# Side-chain swaps in a nanobody directed at an archaeal rubrerythrin-domain protein

A lone phenylalanine, the only aromatic residue in a largely helical and highly charged patch, marked the site addressed here. The target was a rubrerythrin diiron-binding domain-containing protein from a Candidatus Woesearchaeota archaeon, and the binder was a 113-residue nanobody (VHH). All structures and binding outcomes were predicted by computer, and none was measured.

Target sequence: MKDITILKKVVAQELAAEKRYAEQVSMMCDGEVKEILAELKDEENRHKRECTVILKASDSKFNSDEFDKLIDMELNTLLCSSLPEMISFIELDIEREMEAAKLYEGYAEELHDEKLSNMLTNFMEDEKDHVEKLHAVLNKLKG

Starting nanobody: DVQLVESGGGLVQPGGSLRLSCAASESIADVIYMAWYRQGPGEQRELVAVIDDGGITKYADSVKGRFTISRDNAKNMVYLLMSNLRPEDTAVYYCNRLRSDPWGQGTQVTVSS

This is the structural model for those sequences.
């Protein structure tokens, strides 16, 4: 019960993150930055799906409809974000990724199931890798 | 189409405060980014503040520490609390999603001694 409650919180976090990256991709005209954001969106989607599979198997009352929806990215951007807007996206992302890494570390300590704890530790490490990629993007935009 | 109506501007002395409001015609609960921009005389429109769907904020360096953006999704409102106002804050202020979509009329803020 506690482990399922934590997983529900994680899948909601991952859905929100996937939506944020998808929105940013739709507003981005720099091809290299757009590609990186799309990769991050796909990694959050993977985290979301890993949690959704477990929740479907573990909780017969879990409604997965919202989490099963495809979140589209618009790759042909018509209205480009300005440099200050892009910097704001990336700075917000760094804060969100750092917050997620800290949150998942705490959840991994609370989980009873060792396999789930390991999964969240891996998610935490992925979020730290995202922070590094985002700092590289930020340096490129400011440089 | 979502309409955004800005209000709360006016004439204020340096050091004063104003609270700007942005009323949305439709729900903003699913809108990830809301922002305030401003455009001074003869200047380009510039980003002032951003707030995301979870409440994390970012500010332009020129207003950091003096302005606070907030949102009330239940009321479909976005706010900009401006304090310690300076003459260089004089501008028409606009709210928008963090995109270059149709702009409202804005609300004039004039800071003069």
């Amino acid at each position: 019960m506690k482990d399922i409650t934590i997983l529900k919180k994680v899948v909601a976090q991952e859905l929100a993150a996937e939506k944020r990256y998808a929105e940013q991709v739709s507003m981005m005209c720099d091809g290299e930055v757009k590609e990186i954001l799309a990769e991050l969106k796909d990694e959050e989607n993977r985290h979301k799906r890993e949690c959704t599979v477990i929740l479907k198997a573990s909780d017969s009352k879990f409604n997965s409809d919202e989490f099963d929806k495809l979140i589209d990215m618009e790759l042909n951007t018509l209205l480009c974000s300005s440099l200050p807007e892009m910097i704001s996206f990336i700075e917000l992302d760094i804060e969100r990724e750092m917050e997620a890494a800290k949150l998942y570390e705490g959840y991994a300590e609370e989980l009873h199931d060792e396999k789930l704890s390991n999964m969240l530790t891996n998610f935490m490490e992925d979020e730290k890798d995202h922070v590094e990629k985002l700092h590289a993007v930020l340096n490129k935009l400011k440089g | 189409d979502v309409q955004l109506v800005e209000s709360g501007g006016g004439l204020v002395q340096p050091g004063g405060s104003l609270r700007l409001s942005c009323a949305a015609s439709e729900s903003i609960a699913d809108v990830i980014y809301m922002a305030w921009y401003r455009q001074g005389p003869g200047e380009q429109r510039e980003l002032v503040a951003v707030i995301d769907d979870g409440g994390i904020t970012k500010y332009a360096d020129s207003v950091k520490g003096r302005f606070t953006i907030s949102r009330d999704n239940a009321k479909n409102m976005v706010y900009l609390l401006m304090s310690n106002l300076r003459p260089e804050d004089t501008a028409v202020y606009y709210c928008n999603r963090l995109r270059s979509d149709p702009w409202g009329q804005g609300t004039q803020v004039t800071v003069s001694s």

Residues were numbered sequentially along each chain, without an antibody numbering scheme. In the starting model, the nanobody's first binding loop, CDR1, set Ile32 against target Lys19, Arg20 and Glu23. Its neighbor Tyr33 lay against target Glu23, Phe89 and Leu92 and hydrogen-bonded to Gln24. In CDR2, Asp52, Asp53 and Lys58 formed salt bridges with target Arg96, Arg20 and Glu95, respectively, while Ile56 rested on target Leu92, Glu95 and Arg96. In CDR3, Leu98 met target Glu85 and Phe89, and Arg99 met target Met27. Framework residues Tyr37 and Leu47 also touched target Glu85, the tyrosine adding a hydrogen bond.

In each round, a script made one or more swaps in the working design, meaning the best design so far, and the variant was compared with that design.

## Round 1: R99I

Predicted binding of the R99I variant was on a par with that of the working design, and the swap was not kept. In CDR3, Arg99 had leaned on target Met27. Isoleucine retained that contact and also reached target Leu79, Cys80, Ser81, Glu85 and Phe89, while binder Leu98 lost touch with target Glu85. A nonpolar side chain was a plausible partner for methionine and leucine, but the wider footprint brought no evident benefit.

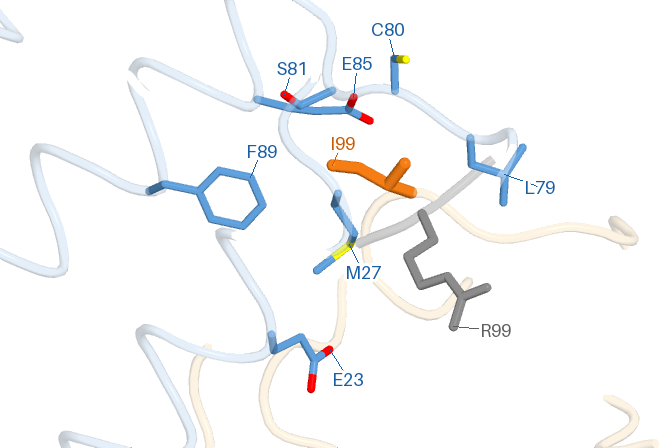
The R99I swap, with the old side chain in gray, the new one in orange and target residues, including Met27, Leu79, Glu85 and Phe89, in blue. Dashes in these pictures mark polar contacts in a single prediction; the text counts only contacts that most of the models share.

## Round 2: D101N

Compared with the working design, D101N was predicted to preserve affinity for the target. Asp101 in CDR3 had only grazed target Leu79, whereas asparagine settled against it, and binder Arg99 gained a salt bridge to target Glu23. Removing a charge beside a nonpolar residue appeared harmless, but the new contacts gave no clear advantage, and the starting sequence remained the working design.

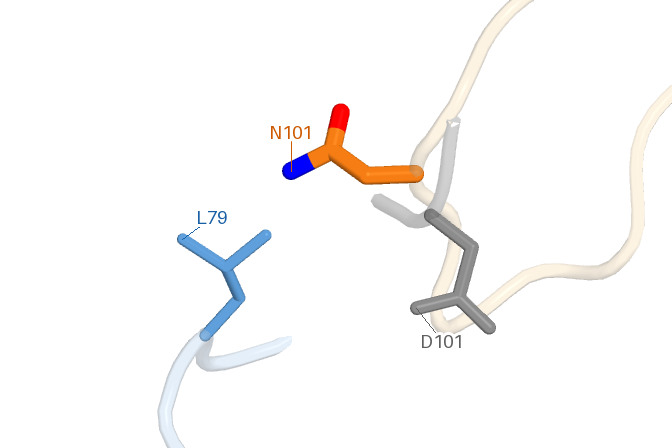
The D101N swap beside target Leu79.

## Round 3: D52T

The computed outcome of D52T for engagement of the target was a large loss. Asp52 in CDR2 had formed a salt bridge with target Arg96, and with threonine in its place the nanobody could not be positioned reliably. Threonine is neutral and branches close to the backbone, so the loss probably reflected the missing charge pair, perhaps along with a change in loop shape. Asp52 was retained.

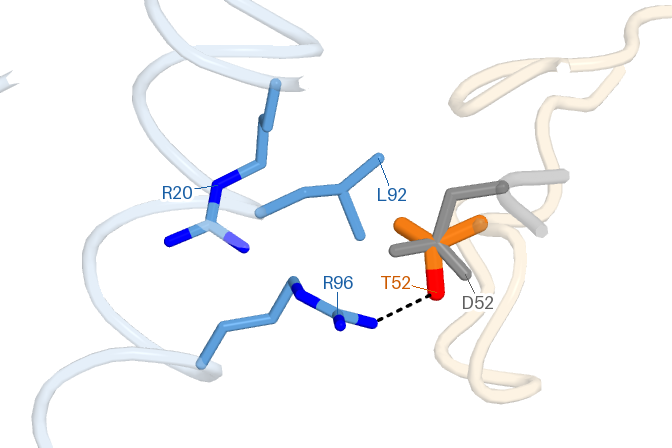
The D52T swap with target Arg20, Leu92 and Arg96.

## Round 4: I32F

I32F made predicted binding weaker and was discarded. Like the isoleucine before it, the CDR1 phenylalanine lay against target Lys19, Arg20 and Glu23, and binder Tyr33 picked up a contact with target Arg20. The contacts did not explain the decline. One possibility was that a broad, rigid ring fitted these long, charged side chains less well than a compact aliphatic group did.

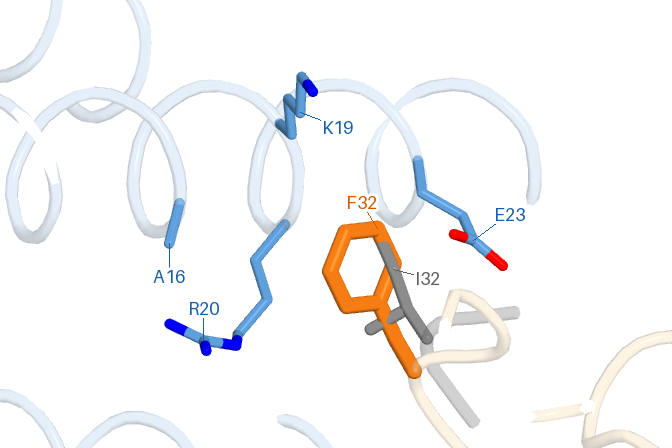
The I32F swap with target Ala16, Lys19, Arg20 and Glu23.

## Round 5: L98F and D101N

Taken together, L98F and D101N were judged a gain for predicted binding. In CDR3, Leu98 had contacted target Glu85 and Phe89, and phenylalanine kept these partners while extending to Met27. At binder position 101, the aspartate's glancing approach to target Leu79 gave way to an asparagine with no persistent contact.

Because D101N alone had changed little in round 2, L98F was the likelier source of the gain, although it was never tested separately. An aromatic ring could plausibly span the nonpolar surface between target Met27 and Phe89. Both swaps entered the working design.

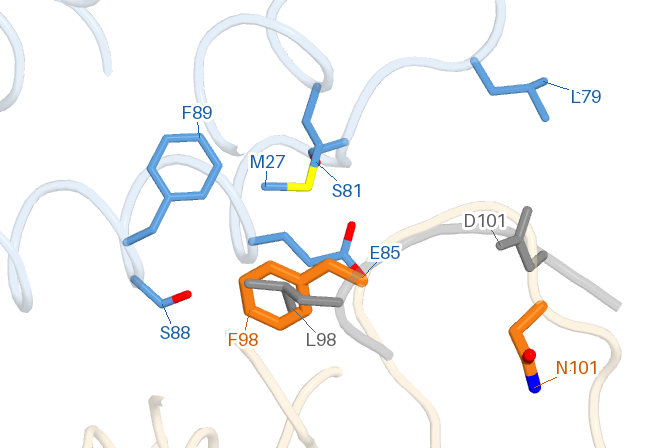
The L98F and D101N swaps with target residues including Met27, Leu79, Glu85 and Phe89.

## Round 6: R99L

R99L, within CDR3, favored binding in the model and was carried forward. Arginine had touched only target Met27, whereas leucine also reached Leu79 and Cys80. Elsewhere, packing was lost between binder Ile32 and target Lys19, and between binder Tyr33 and target Gln24.

Leucine seemed well matched to this nonpolar patch, but hydrophobicity alone could not account for the result, since isoleucine had made no difference in round 1. The different branching of leucine may have mattered, as may the Phe98 and Asn101 now present in the loop.

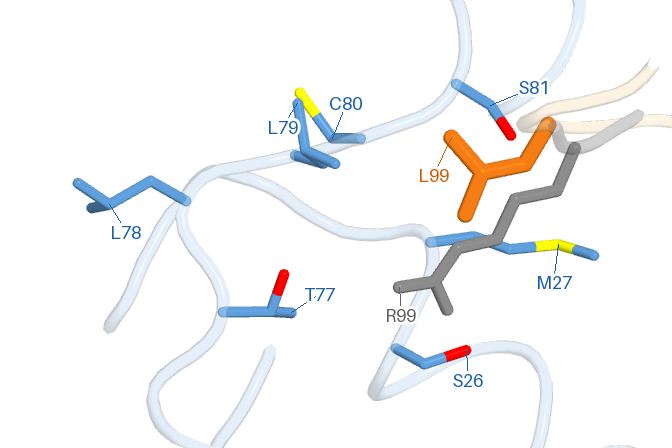
The R99L swap with target residues including Ser26, Met27, Leu79 and Cys80.

## Round 7: F98H and L99A

Predicted binding of the variant carrying F98H and L99A fell far below that of the working design. Histidine at binder position 98 kept target Met27 but gave up Glu85 and Phe89. Alanine at position 99 lost the leucine's contacts with target Met27, Leu79 and Cys80, and instead formed a backbone hydrogen bond to Glu85.

The rest of the interface shifted too. Binder Val50 met target Phe89, the binder Gly54 backbone hydrogen-bonded to target Arg96, and binder Arg97 formed a salt bridge with target Glu23, while binder Leu47 left target Pro84. These additions apparently could not replace the nonpolar packing of CDR3, although the loss could not be divided between the swaps. Neither was kept.

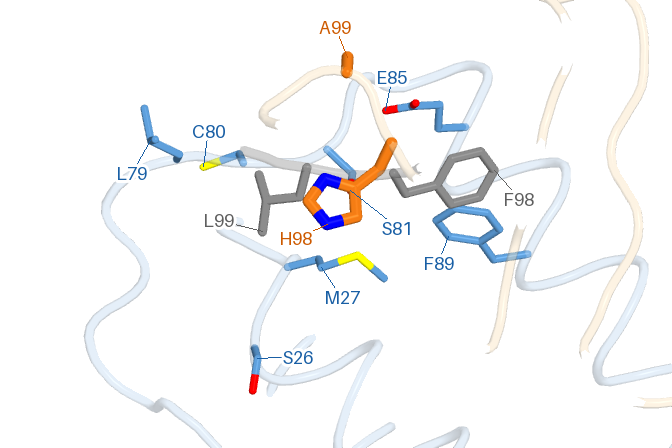
The F98H and L99A swaps with target residues including Met27, Leu79, Glu85 and Phe89.

## Round 8: I56L

Relative to the working design, I56L was predicted to enhance affinity, and it was adopted. The CDR2 leucine rested on target Leu92, Glu95 and Arg96, just as isoleucine had. The differences lay elsewhere: binder Ile32 regained target Lys19, and binder Asp52 added a salt bridge to target Arg20. Moving the side-chain branch one carbon away from the backbone may have let the loop sit more favorably, while still covering the target leucine and the aliphatic stems of its charged neighbors.

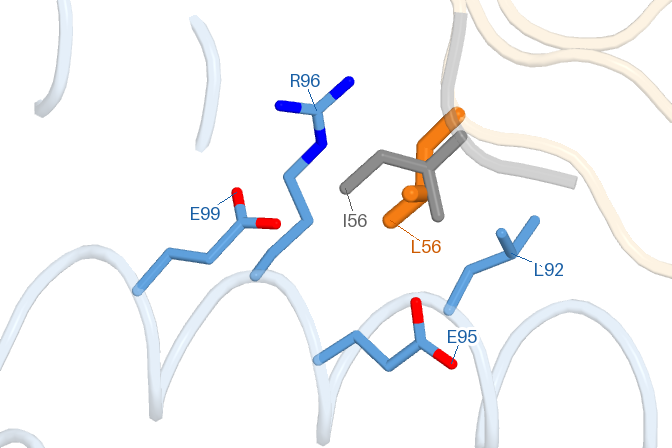
The I56L swap with target Leu92, Glu95, Arg96 and Glu99.

## Round 9: K58T

For predicted engagement of the target, K58T brought essentially no change. Lys58 in CDR2 had lain along target Glu91 and Leu92 and formed a salt bridge with Glu95, whereas threonine kept only the Leu92 contact. That salt bridge therefore seemed to contribute little overall, as can happen when a flexible lysine pairs with an acid in competition with water. The working design kept its lysine.

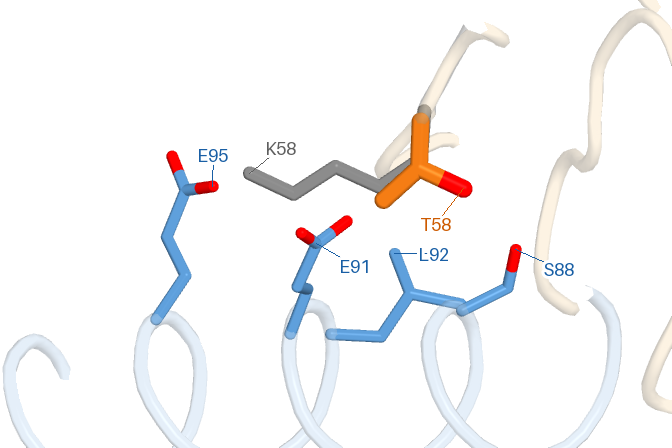
The K58T swap with target Ser88, Glu91, Leu92 and Glu95.

## Round 10: Y33Q and L56Q

Y33Q and L56Q together made predicted binding much weaker. In the working design, binder Tyr33 had hydrogen-bonded to target Gln24 and lain against Met27, Phe89 and Leu92, while binder Leu56 had covered target Leu92, Glu95 and Arg96. The variant yielded no trustworthy bound arrangement, so its contacts could not be assigned. Flexible, polar glutamines were probably poor cover for the nonpolar surface around target Leu92, but this round did not separate their effects. Both swaps were dropped.

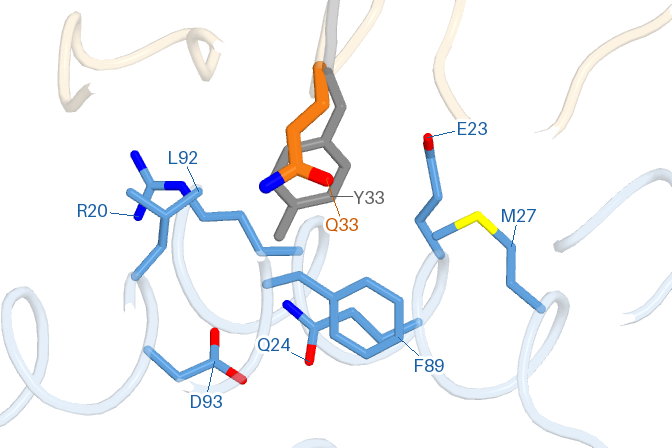
The Y33Q swap, with the variant laid onto the earlier design's pose, near target Gln24, Met27, Phe89 and Leu92.

## Round 11: K58S

K58S was best read as neutral for predicted binding, and it was not retained. Serine gave up the lysine's salt bridge to target Glu95, but touched Ser88 and Leu92 and hydrogen-bonded to Glu91. Together with the threonine result, this suggested that binder position 58 accepted small polar side chains and did not need a positive charge. Contact with target Leu92 was common to every residue tried there.

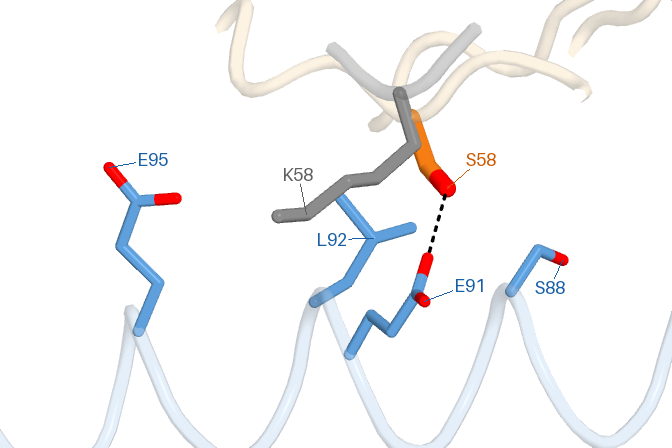
The K58S swap with target Ser88, Glu91, Leu92 and Glu95.

## Round 12: D52T and L56Q

D52T and L56Q, both within CDR2, strongly disfavored binding in the model and were discarded. Binder Asp52 had been paired with target Arg20 and Arg96, and binder Leu56 had rested on target Leu92, Glu95 and Arg96. After the swaps, the placement of the nanobody was too uncertain to interpret. D52T alone had caused a large loss in the starting design and may have sufficed here, which left the cost of L56Q itself unknown.

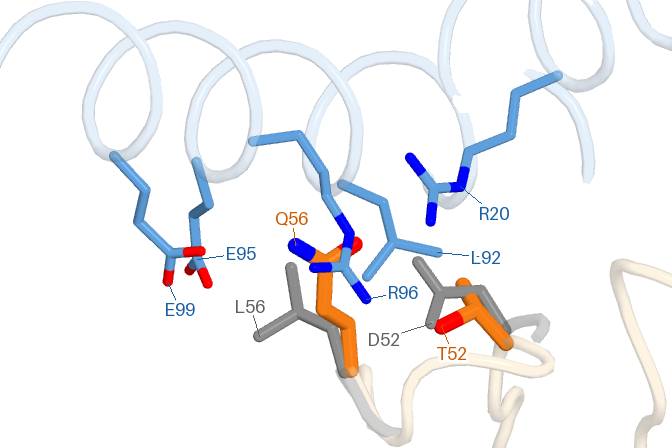
The D52T and L56Q swaps, with the variant laid onto the earlier design's pose, near target Arg20, Leu92, Glu95 and Arg96.

## Round 13: Y33M

When binding was computed for the Y33M variant, the result was a large loss relative to the working design. The CDR1 tyrosine had combined a hydrogen bond to target Gln24 with packing against Met27, Phe89 and Leu92, and no dependable complex emerged with methionine. Since methionine is sizable and nonpolar, those properties alone seemed insufficient. The position probably depended on the flat ring, its hydroxyl or both, and Tyr33 stayed.

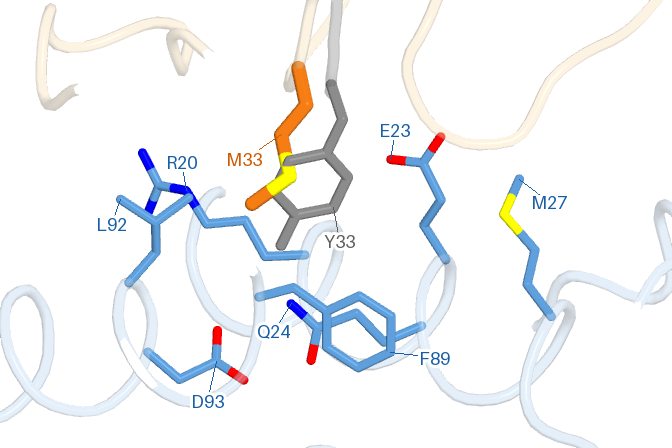
The Y33M swap with target residues including Gln24, Met27, Phe89 and Leu92.

## Round 14: G55V

Compared with the working design, G55V was predicted to reduce affinity, and it was set aside. Glycine and valine at this CDR2 position each only brushed target Arg96, and the variant gained a hydrogen bond from the binder Gly54 backbone to that arginine. The contacts offered no reason for the loss. Glycine readily adopts turn conformations that are costly for valine, so strain in the loop was a possible cause.

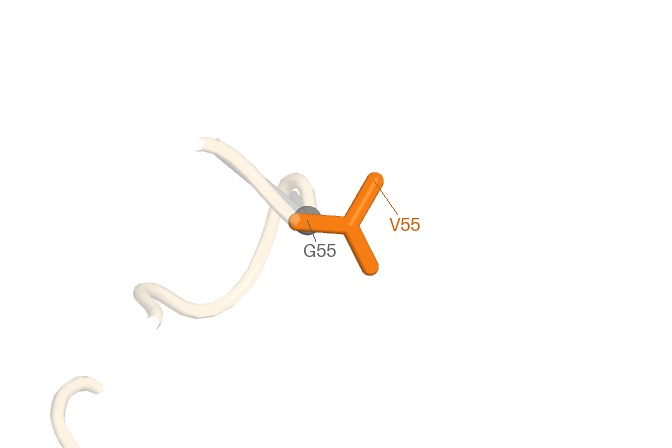
The G55V swap, with no target residue close enough to be drawn.

## Round 15: G54A

The predicted outcome of G54A for engagement of the target was no appreciable change, and glycine was retained. Both residues made only marginal contact with target Arg20 and Arg96, and CDR2 appeared to have room for the added methyl group. Binder Asp52 lost its salt bridge to target Arg20 without evident cost. This suggested that the pairing was dispensable and cautioned against crediting it with the gain in round 8.

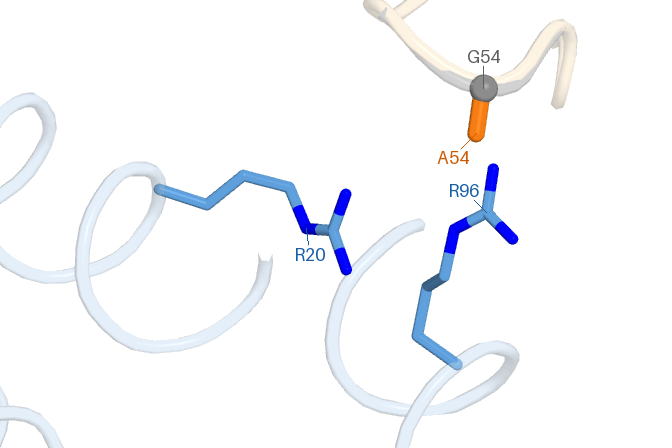
The G54A swap with target Arg20 and Arg96.

## The design carrying I56L, L98F, R99L and D101N

The best design overall was the one established in round 8. It was predicted to bind far better than the starting nanobody, and its interface was modelled with confidence.

Final nanobody: DVQLVESGGGLVQPGGSLRLSCAASESIADVIYMAWYRQGPGEQRELVAVIDDGGLTKYADSVKGRFTISRDNAKNMVYLLMSNLRPEDTAVYYCNRFLSNPWGQGTQVTVSS

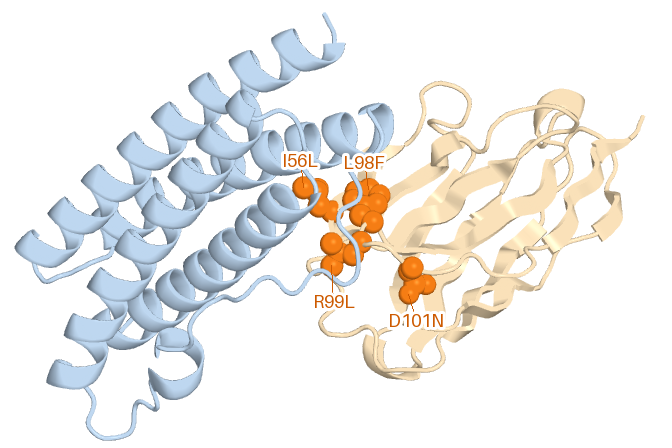
The whole final complex, with the target in pale blue, the binder in pale orange and the side chains that differed from the start as orange spheres.

## What the predictions favored against this target

The predictions favored a binder that covered target Met27, Phe89 and Leu92 with aromatic and aliphatic side chains. Binder Tyr33 appeared central, offering a ring to that surface and a hydrogen bond to target Gln24, while binder Phe98 spanned target Met27, Glu85 and Phe89. Leucine was favored at binder position 56, over target Leu92, and at position 99, where in the final model it lay against target Glu23 and Met27 and no longer reached Leu79 or Cys80.

Among the charged positions, the predictions most clearly favored an aspartate at binder position 52, facing target Arg96. Binder Asp53 remained paired with target Arg20, and framework Tyr37 and Leu47 remained against target Glu85, but none of these was varied. Binder position 58 tolerated lysine, threonine or serine, position 54 glycine or alanine, and position 101 aspartate or asparagine.

The changes to avoid in the binder were replacing Tyr33 or Asp52, putting phenylalanine at position 32 or valine at position 55, and exchanging Phe98 and Leu99 together for histidine and alanine. Extra contacts alone were a poor guide to predicted binding, which seemed to depend more on well-fitted cover for the nonpolar patch and an acid opposite target Arg96.